# Reading a Protein Interface, One Replacement at a Time

The target, a bacterial TIGR04076 family protein, offers the binder a mixed surface. Part of it is greasy, formed by methionine and isoleucine side chains near the start of the chain. Around that lie polar loops and a cluster of positively charged arginines and lysines. The binder is a small helical protein that lays three of its helices, the first, second and fourth, over this surface. The structures and the shifts in binding described here all come from computer models; nobody has measured them in a laboratory.

Target sequence: MDKDQMAKIIQNRLGLGDAEFQTIKKTPKFQRLFENISKSGRYHFVAEVVESKGCHSGHVKGQKLIFDSSGNLLTKECPERVCAFLMPNLTVMINAFFENLMNGRDPNEVMFNRTGCFDVGHACGGWGHVTLEMRAERR

Starting binder sequence: SKDLDIIAKQLVEIIKIGGSDGFQVFLDVIYLLEKYPGSKKVFKQVVKELEKYLKILQSTKDKDVVYEALFNVRDVLDEIDKNN

Predicted structure:
């Protein structure tokens, strides 16, 4: 598949008309996407529970939440229940890994690879707390 | 080339049927084509496997069968990479 065929497939996936796409193709952000998107498909983003205290949703150490390189939660690869209060901080971390991928960097080159659920734990006036470690893994 | 034109048409249909999972198959194929540029062996292997799985995808509306087929074609594309 040549570059023009690849670009056409991306255009169709985005639902863009020809004129709008010709404008977007010239942008630096499209050039970064075009250069890096195939390599990004090699990775999943994995959030692993590394500590769990008092989790009302039943998350336990060793459980994994799996996201594809486009940020989709792969529900068939996750626990039956996934607590919504994990998602705000995981979304922030997914963006950091995604930005590394789209700039051709090692996706794991991040300052913070651990986060937690929205609850702050009993010792801090909350109820419980789940700690997660996020990483990009080759598929 | 003829193989690249066939692959492009196959991927359009795979994405149409598979949505986001079909798009991940497209990313896998682009990765292979970029890693093995001009390899007629790799291109023919990709055409063959995409044809096989596209027939499965076109033969059903069962979402679990579609999901499994898309998952399996990604594994086969990984094996093509490992063996080249």

In the starting model, binder helix 1 runs along the target's M1, Q5 and I9. Helix 2 crosses the middle: the binder's F23 packs on the target's R13 and I37, its F26 on M1, I9 and I10, and its Y31 on S38, K39 and R42. Helix 4 brings acidic side chains to the target's K76, R42 and R139. Each mutant below is compared with the running best, meaning the best design so far, and a replacement is carried forward only if its mutant takes that place.

## 1. L4S

Q: Position 4 sits near the start of binder helix 1. What happens when its greasy leucine becomes a small, polar serine?

A: L4S is expected to help, and the mutant becomes the running best. The old L4 packs on the target's M1. The new S4 gives that up and instead hydrogen-bonds to the backbone of the target's M1 and D2, and to Q5. A likely reason is that this edge of the target has polar groups that a leucine cannot satisfy and a serine can.

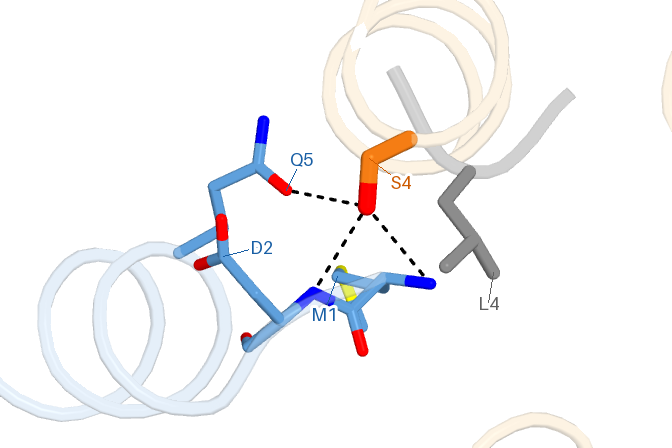
L4S, with the old side chain in gray, the new one in orange and the target's M1, D2 and Q5 in blue. Dashes in these pictures mark polar contacts in a single prediction; the text follows the consensus of the predictions, so the two can differ.

## 2. S4F/Q24M

Q: Now two polar binder residues turn greasy together: S4 on helix 1 becomes phenylalanine, and Q24 on helix 2 becomes methionine. How does the pair fare?

A: S4F/Q24M is expected to hurt badly, so the running best keeps S4 and Q24. Before the change, S4 holds its hydrogen bonds to the target's M1, D2 and Q5, while Q24 packs on the target's D68 and hydrogen-bonds to S70. The model cannot place this mutant with confidence, so there are no new contacts to read. Both replacements remove hydrogen-bonding ability from polar surroundings, which may be the trouble, but nothing here says which matters more.

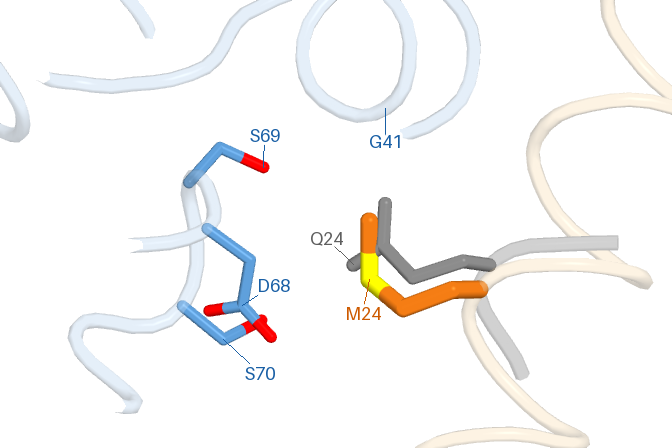
Q24M, shown with the target's G41, D68, S69 and S70.

## 3. S20Q/Y31Q

Q: Two helix 2 residues of the binder, S20 at its beginning and Y31 further along, both become glutamine. Does the longer amide side chain serve in both places?

A: S20Q/Y31Q is expected to hurt badly, and the running best is unchanged. At position 20 the contacts merely shuffle: serine hydrogen-bonds to the target's R13 and N72, glutamine to R13 and S70. Position 31 changes more. Y31 packs on the target's S38, K39 and R42, whereas Q31 loses K39, though it gains a hydrogen bond to R42. Nearby, the binder's Q24 loses its hydrogen bond to S70. The missing aromatic ring, which can lie well against long, positively charged side chains, is a plausible cause, but the two replacements are not separated.

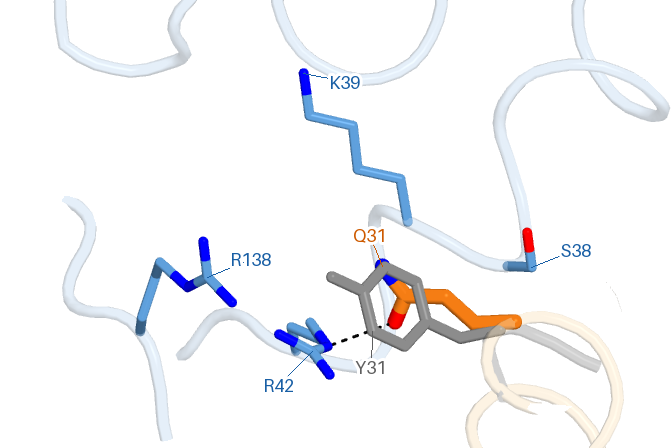
Y31Q, shown with the target's S38, K39, R42 and R138.

## 4. F23Q

Q: F23 lies in the early part of binder helix 2. What if this aromatic residue alone becomes glutamine?

A: F23Q is expected to hurt, and F23 stays in the running best. The phenylalanine packs on the target's R13 and I37. The glutamine still packs on R13 and even hydrogen-bonds to it, but no longer reaches I37. Elsewhere, the binder's V12 loses its packing on I9, and S4 loses its hydrogen bond to the backbone of D2. Since this is a single replacement, the loss belongs to position 23, and it suggests that a hydrogen bond to R13 does not make up for a missing aromatic ring.

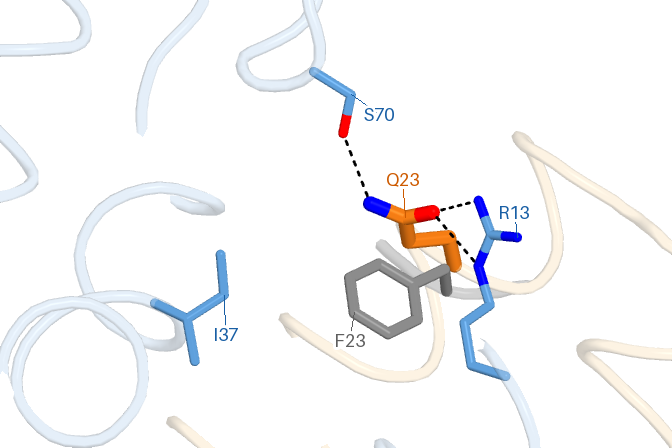
F23Q, shown with the target's R13, I37 and S70.

## 5. F23W/L33F

Q: Suppose the aromatic surface grows instead. On binder helix 2, F23 becomes the larger tryptophan and L33 becomes phenylalanine. Is more ring better?

A: F23W/L33F is expected to hurt badly, so neither replacement is kept. On paper the new side chains do plenty: W23 packs on the target's R13, L14 and I37, and F33 packs on Q5, M6 and I9, where L33 only comes near M1. Yet the whole binder shifts its position, and S4 loses every one of its hydrogen bonds to the target's M1, D2 and Q5. The added bulk may be what pushes the binder out of its seat, though the pair cannot show which residue is responsible.

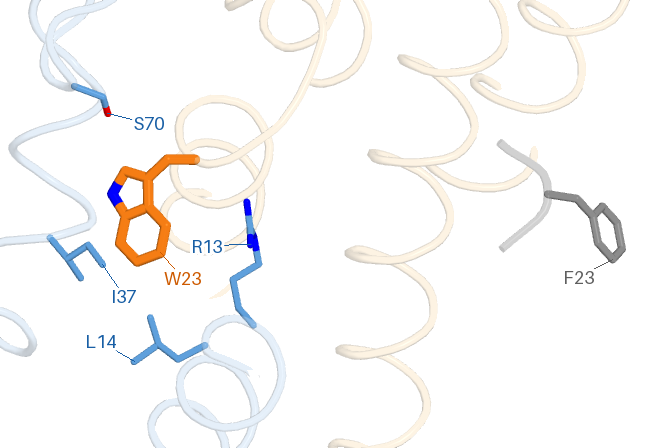
F23W, with the old binder laid onto the new pose, shown with the target's R13, L14, I37 and S70.

## 6. L11F/R74N

Q: This mutant changes two helices of the binder. L11 on helix 1 becomes phenylalanine, and R74 on helix 4 becomes asparagine, which is shorter and uncharged. What follows?

A: L11F/R74N is expected to hurt, and the running best stands. L11 packs on the target's M1, but F11 only comes close to M1 and I9. R74 hydrogen-bonds to the backbone of the target's G41 and packs on R139, despite sitting near the like charges of R42 and R139. N74 keeps only the packing on R139. The binder's S4, V12 and F26 also lose contacts, with Q5, I9 and I10 respectively, while its D81 gains a salt bridge with R42. The shorter asparagine may simply not reach G41, but the share due to each replacement is unknown.

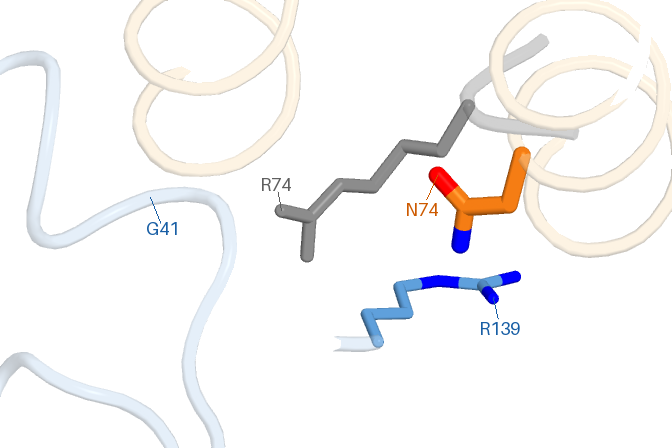
R74N, shown with the target's G41 and R139.

## 7. D28R/D64A

Q: Two acidic binder residues change at once. D28 on helix 2 becomes arginine, and D64 at the start of helix 4 becomes alanine. What does the interface make of it?

A: D28R/D64A is expected to hurt badly, and both aspartates remain. In the running best, D28 forms salt bridges with the target's R42 and R139, and D64 forms one with K76. The mutant has no reliably predicted pose, so its own contacts cannot be described. Still, charge offers a fair inference: an arginine at position 28 would face two target arginines, and an alanine at 64 has nothing to offer a lysine. The blame cannot be divided between them.

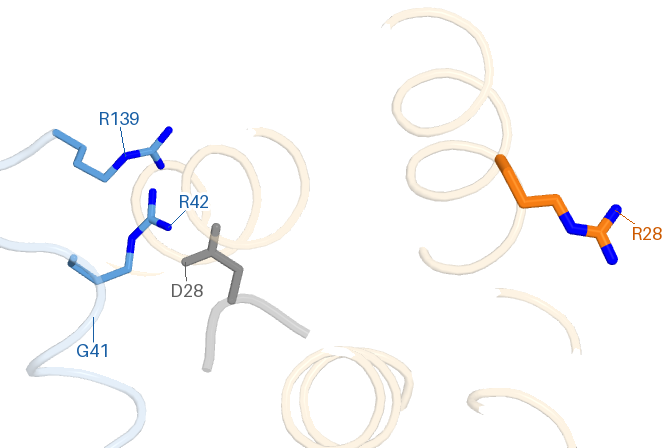
D28R, with the mutant laid onto the earlier design's pose, shown with the target's G41, R42 and R139.

## 8. Y67Q

Q: Y67 sits on binder helix 4. How much changes if this one tyrosine becomes glutamine?

A: Y67Q is expected to hurt badly, and the running best keeps its tyrosine. Y67 packs on the target's K76. With glutamine the model no longer settles on a trustworthy pose, so the new contacts are unknown. Losing an aromatic ring beside a lysine is a reasonable explanation for some of the harm, but that one contact does not obviously account for so large an effect.

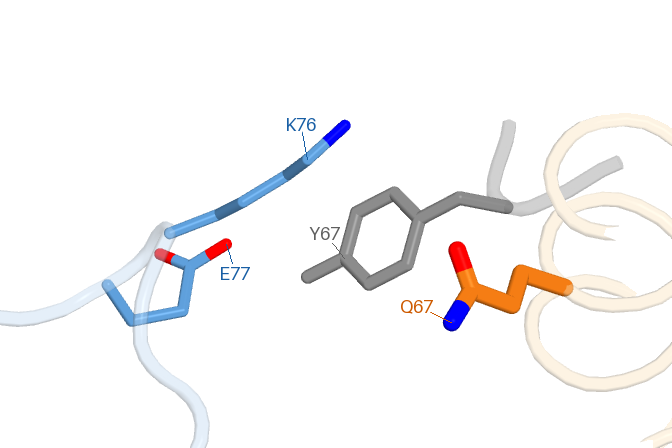
Y67Q, with the mutant laid onto the earlier design's pose, shown with the target's K76 and E77.

## 9. I30A

Q: I30 lies on binder helix 2, over the greasy part of the target. What if it shrinks to alanine?

A: I30A is expected to help, and A30 enters the running best. This may surprise, because contacts are lost: I30 packs on the target's M1, M6 and S38, while A30 packs only on M6. The neighbors rearrange as well. The binder's L11 now packs on I9 and L33 on M1, but V12 lets go of I9 and D28 loses its salt bridge with R139. Perhaps the smaller side chain lets the others settle better, though the contacts alone do not settle the matter.

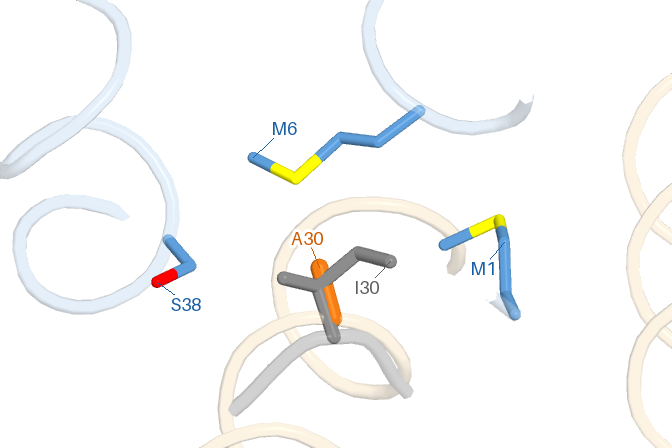
I30A, shown with the target's M1, M6 and S38.

## 10. L11A/F71K

Q: L11 on binder helix 1 becomes alanine, while F71 on helix 4 becomes a positively charged lysine. Where does that leave the design?

A: L11A/F71K is expected to help, and the double mutant becomes the running best. L11 packs on the target's M1 and I9, and A11 is merely near I9. F71 has little to do beyond sitting near R139, whereas K71 forms a salt bridge with the target's E77. Around them, the binder's V12 packs on I9 again and D28 recovers its salt bridge with R139, while D75 loses its own to that arginine. The new pairing of opposite charges is an attractive explanation, but the two replacements arrive together and share the credit.

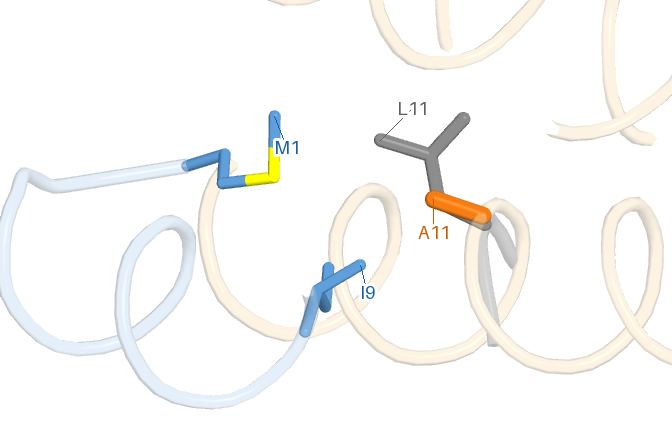
L11A, shown with the target's M1 and I9.

## 11. L33F

Q: L33, toward the end of binder helix 2, becomes phenylalanine, this time alone. Does the ring matter here?

A: L33F is expected to make almost no difference, so the running best keeps leucine. Both side chains pack on the target's M1. One greasy residue seems to do the job of the other, which fits the flexible, greasy nature of a methionine partner.

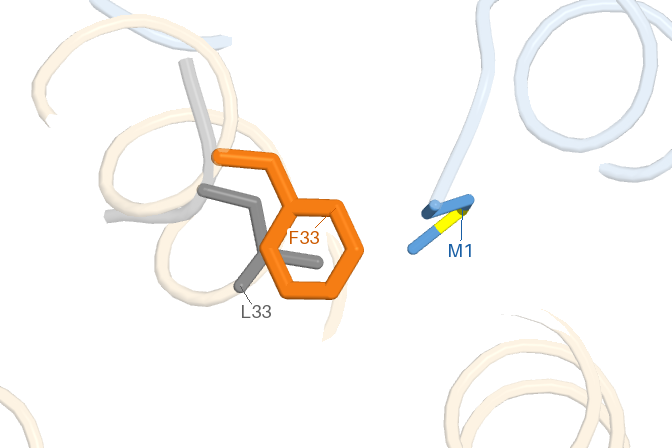
L33F, shown with the target's M1.

## 12. S4K/I15T

Q: On binder helix 1, S4 becomes a long, charged lysine and I15 becomes threonine, smaller and more polar. Is this polar pair welcome?

A: S4K/I15T is expected to hurt, and neither replacement is carried forward. S4 hydrogen-bonds to the backbone of the target's M1 and D2, and to Q5. K4 makes none of these bonds and only lies near M1 and Q5. Position 15 is marginal both before and after, with the isoleucine near I9 and R13 and the threonine near I9. The lost hydrogen bonds are the likelier cause, suggesting that being polar is not enough at position 4, but I15T cannot be cleared.

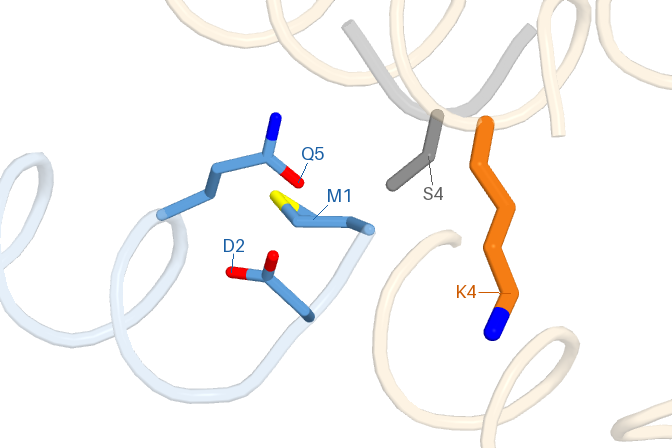
S4K, shown with the target's M1, D2 and Q5.

## 13. V29L

Q: V29, in the middle of binder helix 2, becomes leucine, a slightly larger greasy residue. Does the extra size register?

A: V29L is expected to leave binding much as it was, and valine stays in the running best. Either residue only skirts the target's M1. With so little contact on both sides of the change, a small difference in size has little to act on.

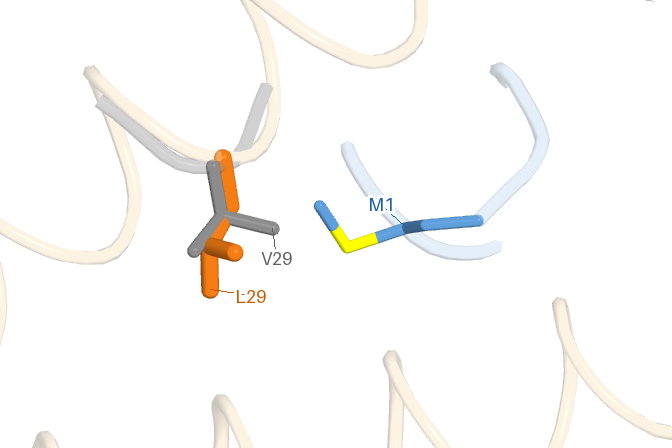
V29L, shown with the target's M1.

## 14. A8V

Q: A8 sits on the face of binder helix 1 that meets the target. What if it grows into valine?

A: A8V is expected to hurt, so alanine stays. The valine itself gains contact, packing on the target's M1 as well as Q5, where alanine packs on Q5 alone. The cost appears next door: the binder's V12 loses I9, and F26 loses I10. A fair inference is that the extra bulk disturbs a close fit between helix and target.

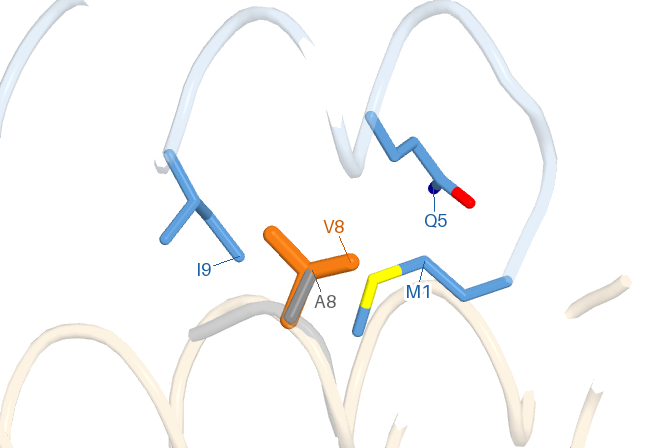
A8V, shown with the target's M1, Q5 and I9.

## 15. I7L/F23Y

Q: I7 on binder helix 1 becomes leucine, and F23 on helix 2 becomes tyrosine, which keeps the ring and adds a hydroxyl. What is the net effect?

A: I7L/F23Y is expected to come out even with the running best, which is left as it is. L7 packs on the target's M1, which I7 only approaches. Y23 still packs on R13 but gives up I37. The retained ring may be why position 23 tolerates tyrosine better than glutamine, although a small gain from L7 could be hiding a small loss.

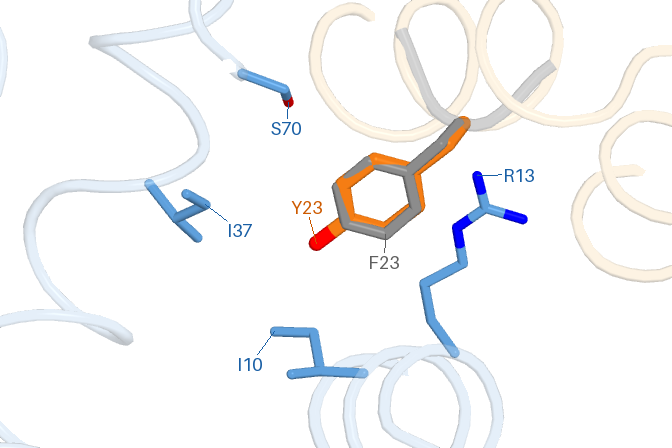
F23Y, shown with the target's I10, R13, I37 and S70.

## 16. D28E

Q: D28 on binder helix 2 becomes glutamate, with the same charge on a longer side chain. Does the length count?

A: D28E is expected to change next to nothing, and aspartate remains. Both residues form salt bridges with the target's R42 and R139. The glutamate also packs on G41, and the binder's D75 regains a salt bridge with R139. Keeping the negative charge appears to be what preserves the interaction.

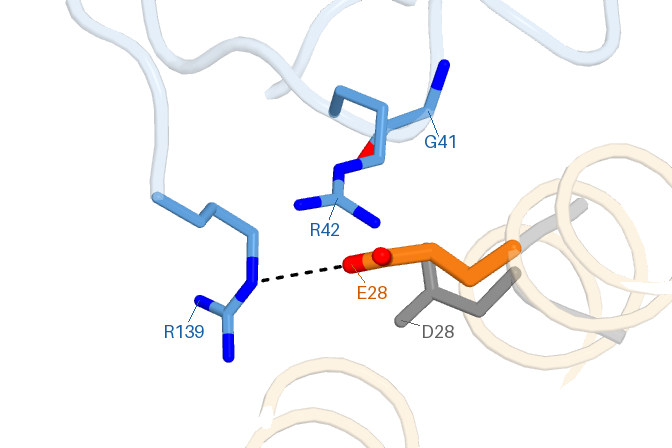
D28E, shown with the target's G41, R42 and R139.

## 17. D5L

Q: D5 on binder helix 1 becomes leucine, exchanging charge for grease. What happens?

A: D5L is expected to be neutral, and the running best keeps D5. The aspartate's hydrogen bond to the target's Q5 disappears, leaving the leucine merely close by. That bond seems to contribute little overall, or else the leucine offsets its loss in a way the contacts do not reveal.

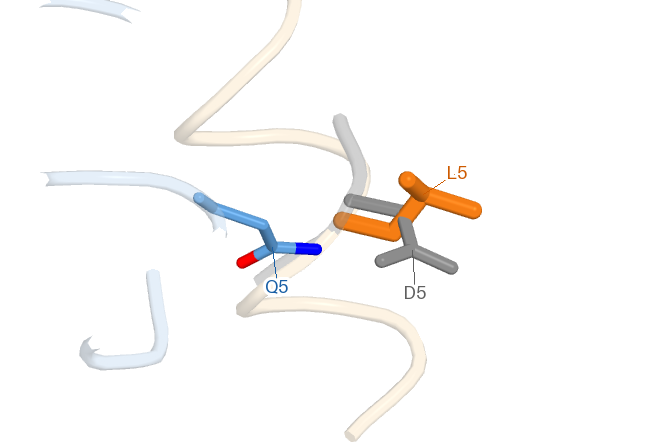
D5L, shown with the target's Q5.

## 18. Q24M/L27Y

Q: On binder helix 2, Q24 becomes methionine and L27 becomes tyrosine. Can the surface accommodate both?

A: Q24M/L27Y is expected to hurt, and the running best stays put. Q24 packs on the target's D68 and hydrogen-bonds to S69 and S70, while M24 only hovers near D68 and S70. Y27 keeps L27's packing on I37 and S38 but loses G41. The binder's F23 swaps I37 for I10, and D75 gains a salt bridge with R139. Losing hydrogen bonds to a polar loop is a sensible reason, yet L27Y may contribute too.

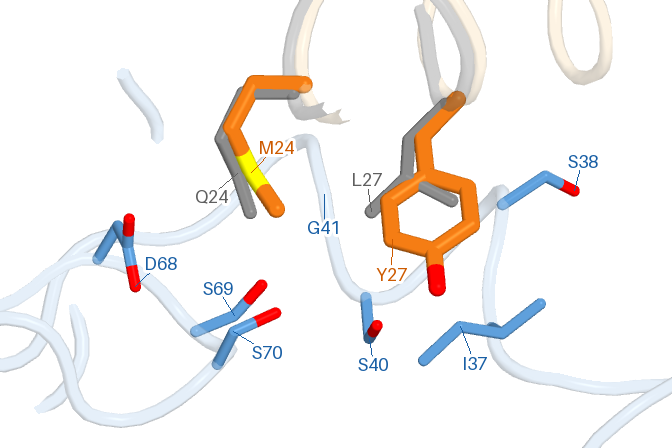
L27Y and Q24M, shown with the target's I37, S38, S40, G41, D68, S69 and S70.

## The design that results

The last running best is therefore the overall best. It carries L4S, I30A, L11A and F71K, and it is predicted to bind far better than the starting design.

Final binder sequence: SKDSDIIAKQAVEIIKIGGSDGFQVFLDVAYLLEKYPGSKKVFKQVVKELEKYLKILQSTKDKDVVYEALKNVRDVLDEIDKNN

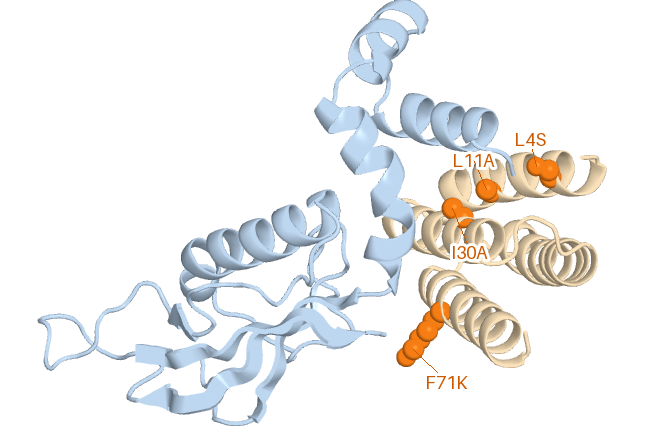
The whole final complex, with the target in pale blue, the binder in pale orange, and the side chains that differ from the start as orange spheres.

## What this target wants from a binder

The predictions favor a small, hydrogen-bonding residue at binder position 4, beside the target's M1, D2 and Q5. Serine is expected to beat leucine there, and phenylalanine and lysine both appear only in losing pairs. Close by, position 8 favors alanine over valine, and position 30 favors alanine over isoleucine, so filling every gap with grease is a poor rule for this surface.

Along helix 2, position 23 wants an aromatic ring of moderate size to lie on the target's R13. Phenylalanine serves, tyrosine looks tolerable, and glutamine is expected to hurt; tryptophan fails only in company, so its case stays open. Position 24 probably wants a polar side chain for the loop at D68, S69 and S70, since methionine loses in both pairs that include it. Position 28 wants a negative charge for R42 and R139, with aspartate and glutamate about equal. Y31 is probably worth keeping too, though it is tested only alongside S20.

On helix 4, Y67 is the clearest residue to keep, beside the target's K76. An acid at 64 suits that same lysine, and a lysine at 71 suits E77, but both lessons come from paired replacements. R74 likewise looks useful, without separate proof.

Positions 5, 29 and 33 look forgiving of the single changes tried, which makes them reasonable places to adjust other properties. Above all, the predictions advise against putting positive charge opposite the target's arginines, removing the aromatic rings at 23 and 67, or adding bulk where the helices already sit close. A new side chain can gain contacts of its own while the design as a whole is expected to lose.